A methionine on a helix, next to a tyrosine and a turn away from an isoleucine, marked the site on the target, a response regulatory domain-containing protein from Candidatus Falkowbacteria. The binder was a nanobody, numbered here sequentially along its chain. All structures and outcomes were computed predictions, and none came from an experiment.

Target: MKEKKKANVLLVDSDKISLMYYGEILKNYFTNIYKTENGQSAKGIISQLEDKQACFDLAIIYNKLDDMPGQEICQLVRAKNQKAKIITVTTNPFSYKIANARAEGFDNYLLKPVTVQKFLEVIRD

Starting nanobody: EVQLVESGGGTVQPGGSLRLSCEVSGTISNIIAMGWDRQAPGKQRELVATIFSSGLKHYADSVKGRFAISRDKDKNTVYLEMNNLKPEDTAVYYCDVHWRSGPRGDPADSWGQGTQVTVSS

Co-folded model of the target and the binder:
């Protein structure tokens, strides 16, 4: 019987349907999932965890948030946990590749529409 | 050019049951999710249940265990079975569909006109 991981997970995407979808996939694997729709709120959540001396171990961040680039949130998560696995999400299949994601500080990327299989493949080490 | 038609609403006593149906017509591809929202008088519209194209389902806490969402892919129809209805479930229920549109896959959605559900003693 698999136990859910105690890791803290951050989901940032302006699309509420995407957040809900990722959350439903992840809830079978993780117990601490934080969802937010913009970068400013994400910064607040990161700060609240830091006040409790905790950090995020996994983050799924849309690369073009409404209020800031997803890269900015990536940098904040990475600053608090250099071991964090940070995945960006994009809609542009022609101009966004793994090299772009890594140059921005992400470990990998997902292309919308995201399948359950691809999501799990990218999340697993 | 996408149309959603809800049906199955009505008036029931507390503890009763209703089954809502929503038929989606028009040209639509790359469906991400279908579902139901509701809006009671004087309240904000709230999510009730969602079924994703993967088959995953999501329910609002207030309806979990009492409501069941399902989809008939052959008819492009989504259903909401509502059991053990309470007065606080009184609302207009809206069917929605979400998809990715255009070459960039931009989010798109559409809503029906709603069907009234009234739970009264």
């Amino acid at each position: 019987m698999k136990e859910k991981k105690k890791a803290n997970v951050l989901l940032v995407d302006s699309d509420k349907i995407s957040l809900m979808y990722y959350g439903e996939i992840l809830k079978n694997y993780f117990t601490n999932i934080y969802k937010t729709e913009n970068g400013q709120s994400a910064k607040g959540i990161i700060s609240q965890l830091e006040d409790k001396q905790a950090c995020f171990d996994l983050a799924i961040i849309y690369n073009k948030l409404d209020d800031m680039p997803g890269q900015e949130i990536c940098q904040l998560v990475r600053a608090k946990n250099q071991k964090a696995k940070i995945i960006t999400v994009t809609t542009n299949p022609f101009s966004y590749k793994i090299a772009n994601a890594r140059a921005e500080g992400f470990d990998n990327y997902l292309l919308k529409p995201v399948t359950v299989q691809k999501f799990l493949e990218v999340i697993r080490d | 050019e996408v149309q959603l038609v809800e049906s199955g609403g009505g008036t029931v006593q507390p503890g009763g049951s209703l089954r809502l149906s929503c038929e989606v017509s028009g040209t639509i591809s790359n469906i991400i999710a279908m579902g139901w929202d509701r809006q009671a008088p004087g309240k904000q519209r709230e999510l009730v249940a969602t079924i994703f194209s993967s088959g995953l389902k999501h329910y609002a806490d207030s309806v979990k265990g009492r409501f069941a969402i399902s989809r008939d892919k052959d008819k492009n129809t989504v259903y909401l079975e509502m059991n053990n209805l309470k007065p606080e479930d009184t609302a207009v229920y809206y069917c929605d569909v979400h998809w990715r549109s255009g070459p960039r896959g931009d989010p798109a959605d559409s809503w029906g006109q709603g069907t009234q559900v009234t739970v009264s003693s």

The nanobody's framework Leu47 and its CDR2 covered the target's helical Ile17, Met20, Tyr21, Glu24, Ile25 and Val116. From CDR3, His98 rested on Ile17, and Arg100 lay near the target's loop residues Asp15 and Lys112. Each mutant was built from and compared with the best design so far, called the reference. Mutations below always refer to nanobody residues.

## Mutant 1

With isoleucine in place of Thr50, leucine in place of Phe52 and tryptophan in place of Arg100, the design scored far below the reference. Thr50 had touched the target's Met20, Phe52 had spanned Ile17, Met20 and Tyr21, and Arg100 had formed a salt bridge with Asp15. No reliable pose emerged, so the new contacts were unknown.

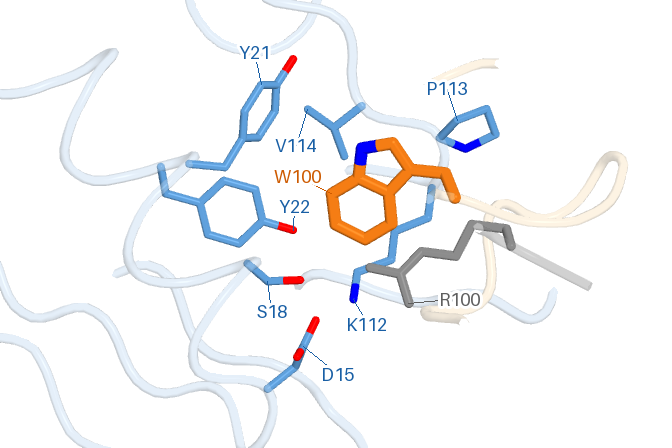
Tryptophan in place of Arg100 is shown near Asp15 and Lys112, with the old side chain gray, the new one orange and target residues blue. Here and below, any dashes link polar atoms that lie close in one sampled model; the text goes by what most predictions agree on, which may be fewer bonds.

## Mutant 2

Valine in place of Ile32, proline in place of Ser54 and phenylalanine in place of Leu56 scored far lower and left the pose uncertain. Ile32, in CDR1, had only grazed the target's Ile17, whereas Ser54 and Leu56 both lay against Tyr21. Proline restricts the backbone and may have distorted CDR2.

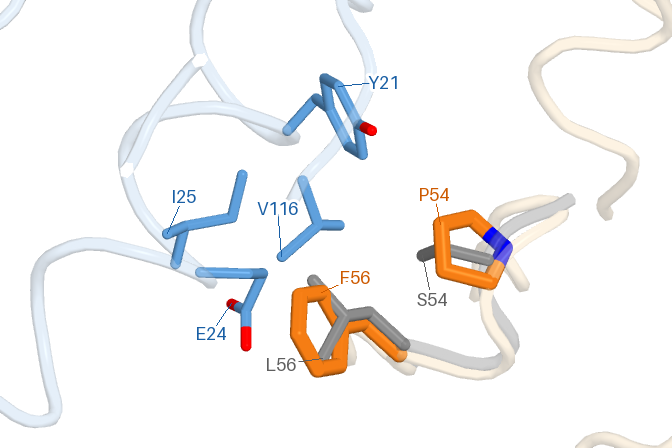
Phenylalanine in place of Leu56 and proline in place of Ser54 are shown with the target's Tyr21, Ile25 and Val116.

## Mutant 3

Leucine in place of each of Ile32, Phe52 and Arg104 put the design far below the reference, without a dependable pose. Ile32 and Arg104 had merely brushed the target's Ile17 and Thr91, respectively. The likelier loss was Phe52, whose flat ring offered the helix more surface than leucine could.

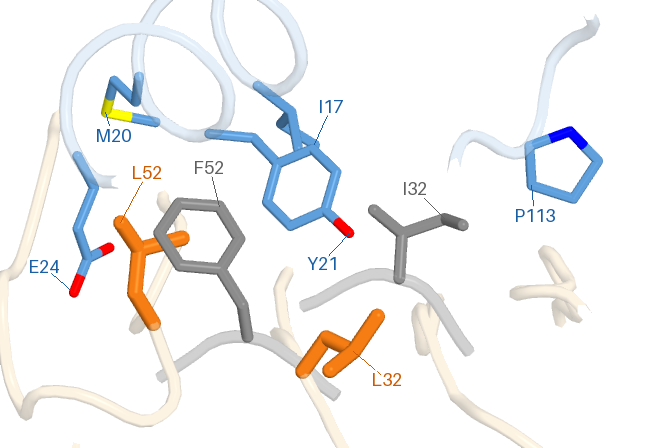
Leucine in place of Phe52 and Ile32 is shown with the target's Ile17, Met20 and Tyr21.

## Mutant 4

Tyrosine in place of Ile32, glutamine in place of Arg100 and glutamate in place of Asp106 scored far above the reference, and all were carried forward. Where isoleucine had hardly reached the target, Tyr32 packed against Ile17 and hydrogen-bonded to Asp15. Gln100 gave up the Asp15 salt bridge but removed a positive charge beside the target's Lys112, bonding to that residue's backbone and resting on it and Pro113. Position 106 made no lasting contact before or after. The changes at 32 and 100 plausibly complemented each other, with tyrosine taking over Asp15, but neither was isolated.

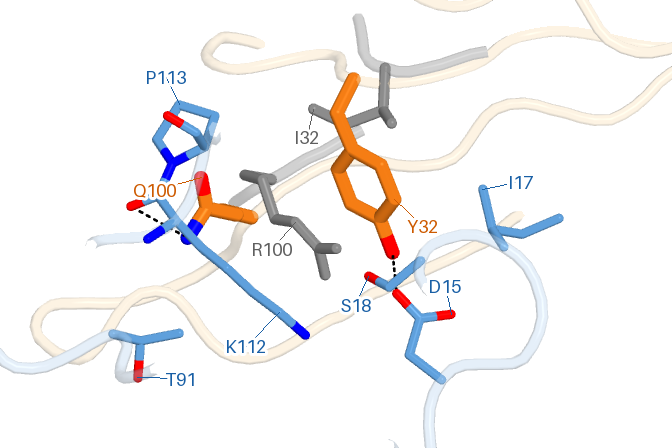
Glutamine in place of Arg100 and tyrosine in place of Ile32 are shown with the target's Asp15, Ile17, Lys112 and Pro113.

## Mutant 5

A design with phenylalanine in place of Leu56, proline in place of Gln100 and aspartate in place of Arg104 scored far below the new reference and could not be placed with confidence. Leu56 had fitted among the target's Tyr21, Glu24, Ile25 and Val116, and Arg104 had bonded through its backbone to Thr91. Proline could not have reproduced the hydrogen bond from Gln100 to Lys112.

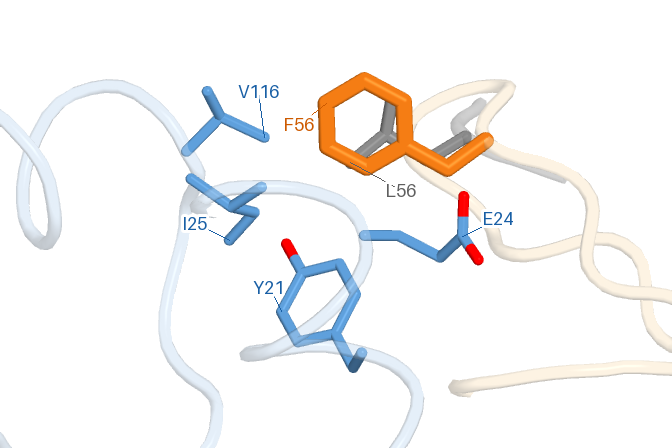
Phenylalanine in place of Leu56 is shown with the target's Tyr21, Glu24, Ile25 and Val116.

## Mutant 6

Valine in place of Tyr32, with isoleucine in place of both Phe52 and Gly105, scored far lower. Gly105 had scarcely touched the target's Thr91. No firm pose was found, perhaps because both aromatic rings on Ile17 were gone, along with the hydroxyl that had reached Asp15.

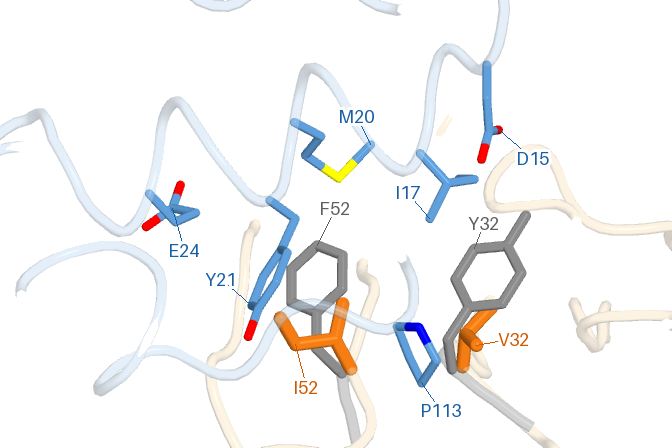
Isoleucine in place of Phe52 and valine in place of Tyr32 are overlaid on the reference pose near the target's Asp15, Ile17 and Met20.

## Mutant 7

Serine in place of Thr50, asparagine in place of Ser54 and histidine in place of Gly105 also scored far below the reference. The first two mutations were modest changes against the target's Met20 and Tyr21, while the third may have cost CDR3 flexibility. With the pose unresolved, contacts did not explain the drop.

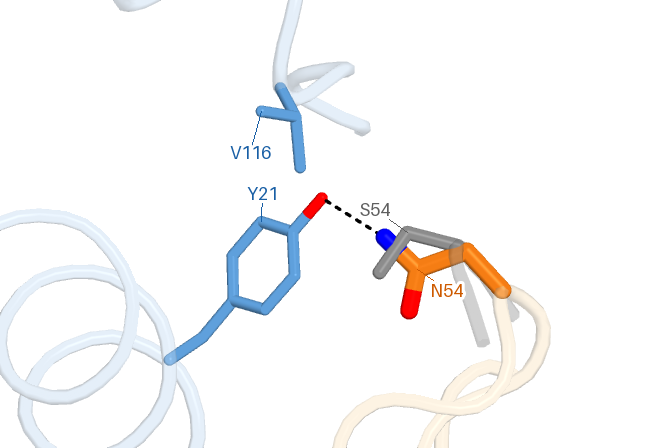
Asparagine in place of Ser54 is shown with the target's Tyr21 and Val116.

## Mutant 8

With leucine in place of Phe52, lysine in place of Gln100 and asparagine in place of Gly105, the design fell far below the reference and had no trustworthy pose. Besides removing the ring over the helix, it returned a positive charge to the position that had bonded to the target's Lys112, where repulsion was plausible.

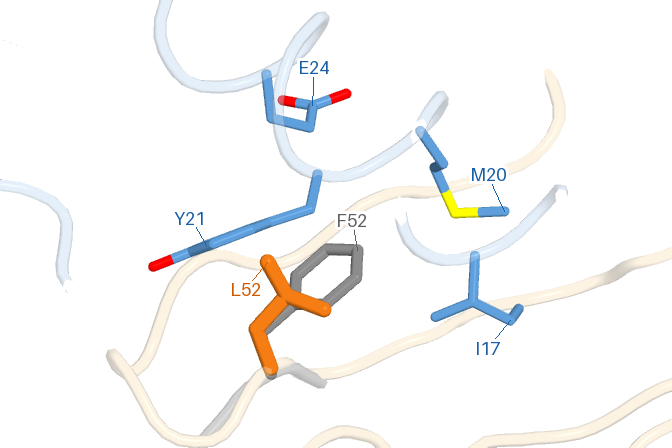
Leucine in place of Phe52 is overlaid on the reference pose with the target's Ile17, Met20 and Tyr21.

## Mutant 9

Methionine in place of Phe52, phenylalanine in place of Leu56 and glutamine in place of Gly105 scored far lower, again without a settled pose. Both CDR2 positions beside the target's Tyr21 stayed hydrophobic, which suggested that shape also mattered, although the lost glycine may have contributed.

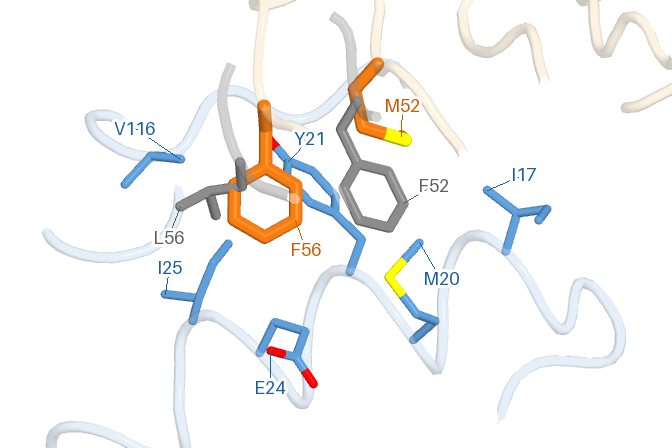
Phenylalanine in place of Leu56 and methionine in place of Phe52 are shown with the target's Met20, Tyr21 and Ile25.

## Mutant 10

Leucine in place of Ser54, isoleucine in place of Leu56 and histidine in place of Lys57 left the design far below the reference, its placement uncertain. Lys57 had only skimmed the target's Glu24. Added bulk at 54 or altered branching at 56 may have spoiled the fit around Tyr21.

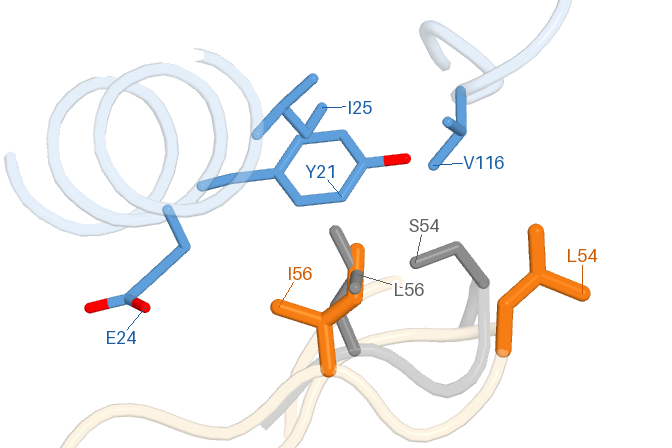
Isoleucine in place of Leu56 and leucine in place of Ser54 are shown with the target's Tyr21, Ile25 and Val116.

## Mutant 11

The combination of tyrosine in place of Leu56, valine in place of His58 and glycine in place of His98 scored far lower and yielded no credible pose. His58 had packed on the target's Met20 and hydrogen-bonded to Glu24, and His98 had rested on Ile17. Valine had no side-chain donor for that bond, and glycine had no side chain to pack.

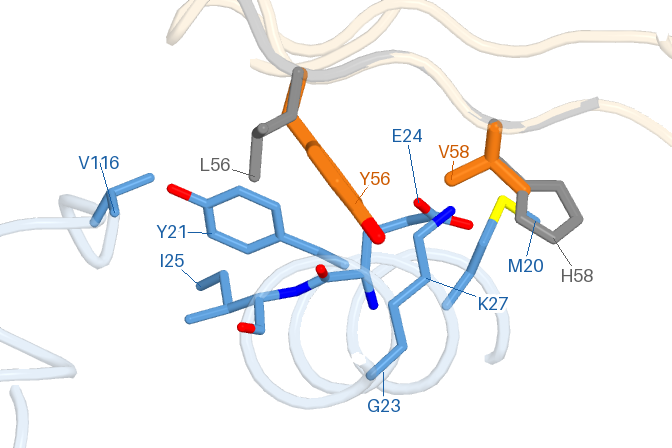
Tyrosine in place of Leu56 and valine in place of His58 are overlaid on the reference pose with the target's Met20, Tyr21 and Glu24.

## Mutant 12

Isoleucine in place of Tyr32, arginine in place of Gln100 and aspartate in place of Ala108 scored far below the reference. Ile32 lost the bond to the target's Asp15 and most contact with Ile17. Arg100 regained its salt bridge but sat against the like-charged Lys112 without the backbone bond. Ser54 also left Tyr21, and Arg104 lost its bond to Thr91. Since position 108 made no steady contact in either form, this reversal supported Tyr32 and Gln100, taken together, as the source of the earlier gain.

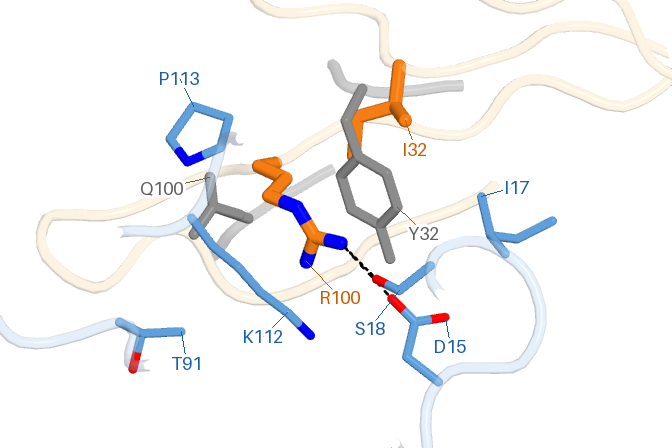
Arginine in place of Gln100 and isoleucine in place of Tyr32 are shown with the target's Asp15, Ile17 and Lys112.

## Mutant 13

With glutamate in place of both Thr50 and Phe52, and lysine in place of Gly105, the design scored far lower and found no convincing pose. Carboxylates are costly to bury and probably suited neither the target's nonpolar Ile17 and Met20 nor the nearby Glu24.

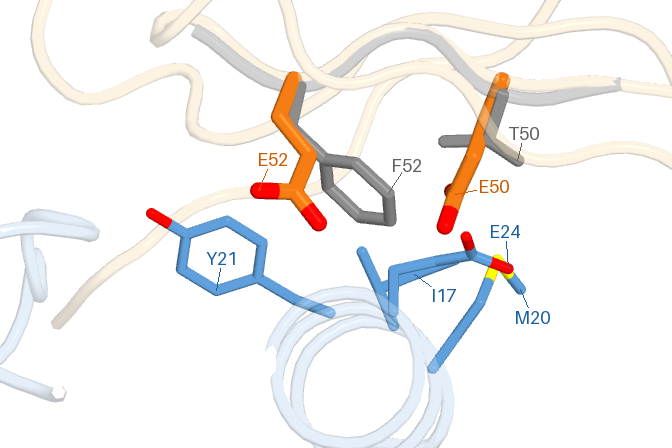
Glutamate in place of Phe52 and Thr50 is overlaid on the reference pose with the target's Ile17, Met20 and Glu24.

## Mutant 14

Arginine in place of both Phe52 and Lys57, with glutamine in place of Arg104, scored far below the reference and gave no clear pose. The mutation at 57 kept its charge, and the bond from 104 to the target's Thr91 had used only backbone. Replacing the central ring with a charged group was therefore the likeliest cause.

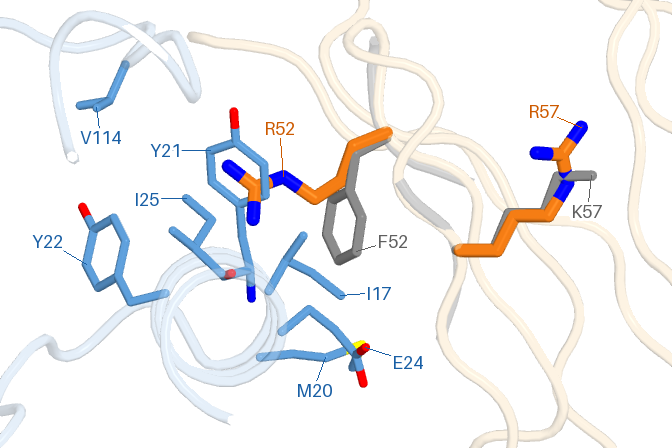
Arginine in place of Phe52 and Lys57 is overlaid on the reference pose with the target's Met20, Tyr21 and Glu24.

## Mutant 15

Arginine in place of Thr50, asparagine in place of Arg104 and glutamine in place of Pro107 scored above the reference, and this design replaced it. Arg50 kept contact with the target's Met20 and also reached Ile17, presumably through its long aliphatic stem. Asn104 retained the backbone bond to Thr91 while removing a like charge near the target's Lys64. Proline had just grazed Asp15, but Gln107 hydrogen-bonded to Asp15, Ser18 and Lys112. An amide both donates and accepts such bonds, which likely suited this patch of mixed charge, though credit could not be divided among the mutations.

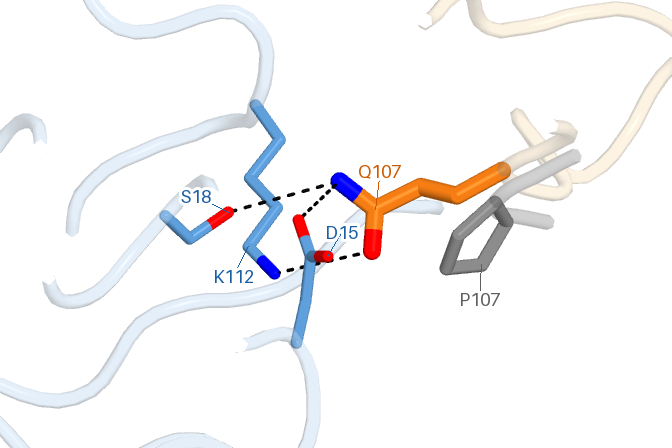
Glutamine in place of Pro107 is shown with the target's Asp15, Ser18 and Lys112.

## Mutant 16

Alanine in place of His58, arginine in place of Gln100 and proline in place of Gln107 scored far below the updated reference. Ala58 still touched the target's Met20 and Glu24 but lost the hydrogen bond, and Pro107 kept only packing on Asp15. Arg100 bridged to Asp15 and bonded to Ser18, yet again lay against Lys112. Elsewhere, Leu56 left Ile25, and the nanobody's Lys64 approached the target's like-charged Lys27. A new bond from Ser54 to Tyr21 evidently did not compensate.

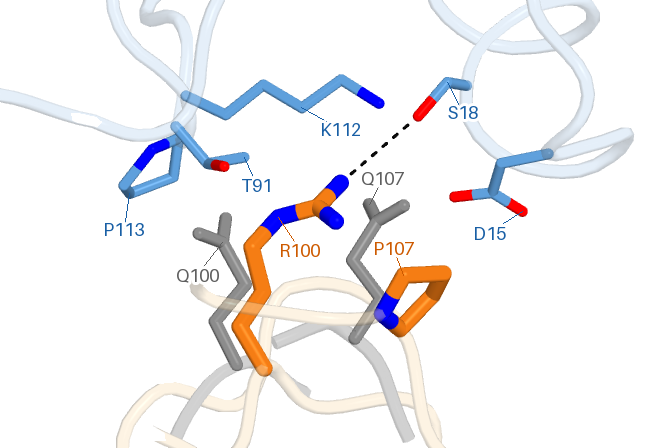
Arginine in place of Gln100 and proline in place of Gln107 are shown with the target's Asp15, Ser18 and Lys112.

## Final design and site preferences

Mutant 15 was the best design overall, carrying Tyr32, Arg50, Gln100, Asn104, Glu106 and Gln107. It scored far above the starting nanobody, although its predicted interface was only moderately confident.

Final nanobody: EVQLVESGGGTVQPGGSLRLSCEVSGTISNIYAMGWDRQAPGKQRELVARIFSSGLKHYADSVKGRFAISRDKDKNTVYLEMNNLKPEDTAVYYCDVHWQSGPNGEQADSWGQGTQVTVSS

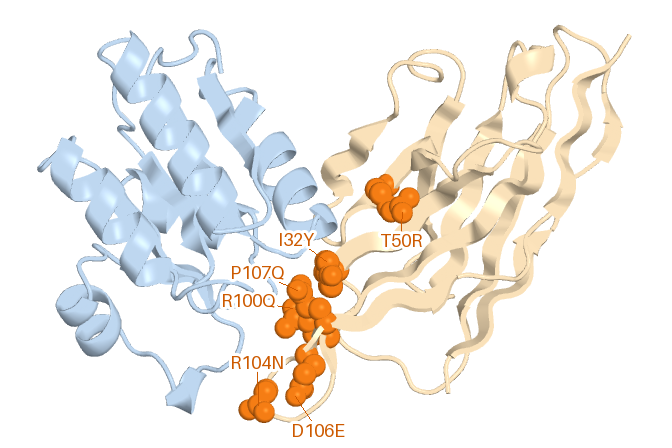
The final complex is shown with the target pale blue, the nanobody pale orange and side chains that differ from the start as orange spheres.

On the target's helical face, the predictions favored an aromatic Phe52 across Ile17, Met20 and Tyr21, a small Ser54 beside Tyr21, Leu56 against Tyr21 and Ile25, and His58 bonding to Glu24. Leu47, His98 and a long side chain at 50 completed the packing on Met20 and Ile17. Every mutant that altered 52, 54, 56 or 58 scored far lower, though each carried other mutations too.

Around the target's Asp15 and Lys112, the predictions favored neutral hydrogen-bonding side chains: tyrosine at 32 and glutamine at 100 and 107, with asparagine at 104 keeping the backbone bond to Thr91. They argued against reshaping the CDR2 positions around Tyr21, replacing Gly105, and placing a positive charge at 100, even one that formed a salt bridge with Asp15.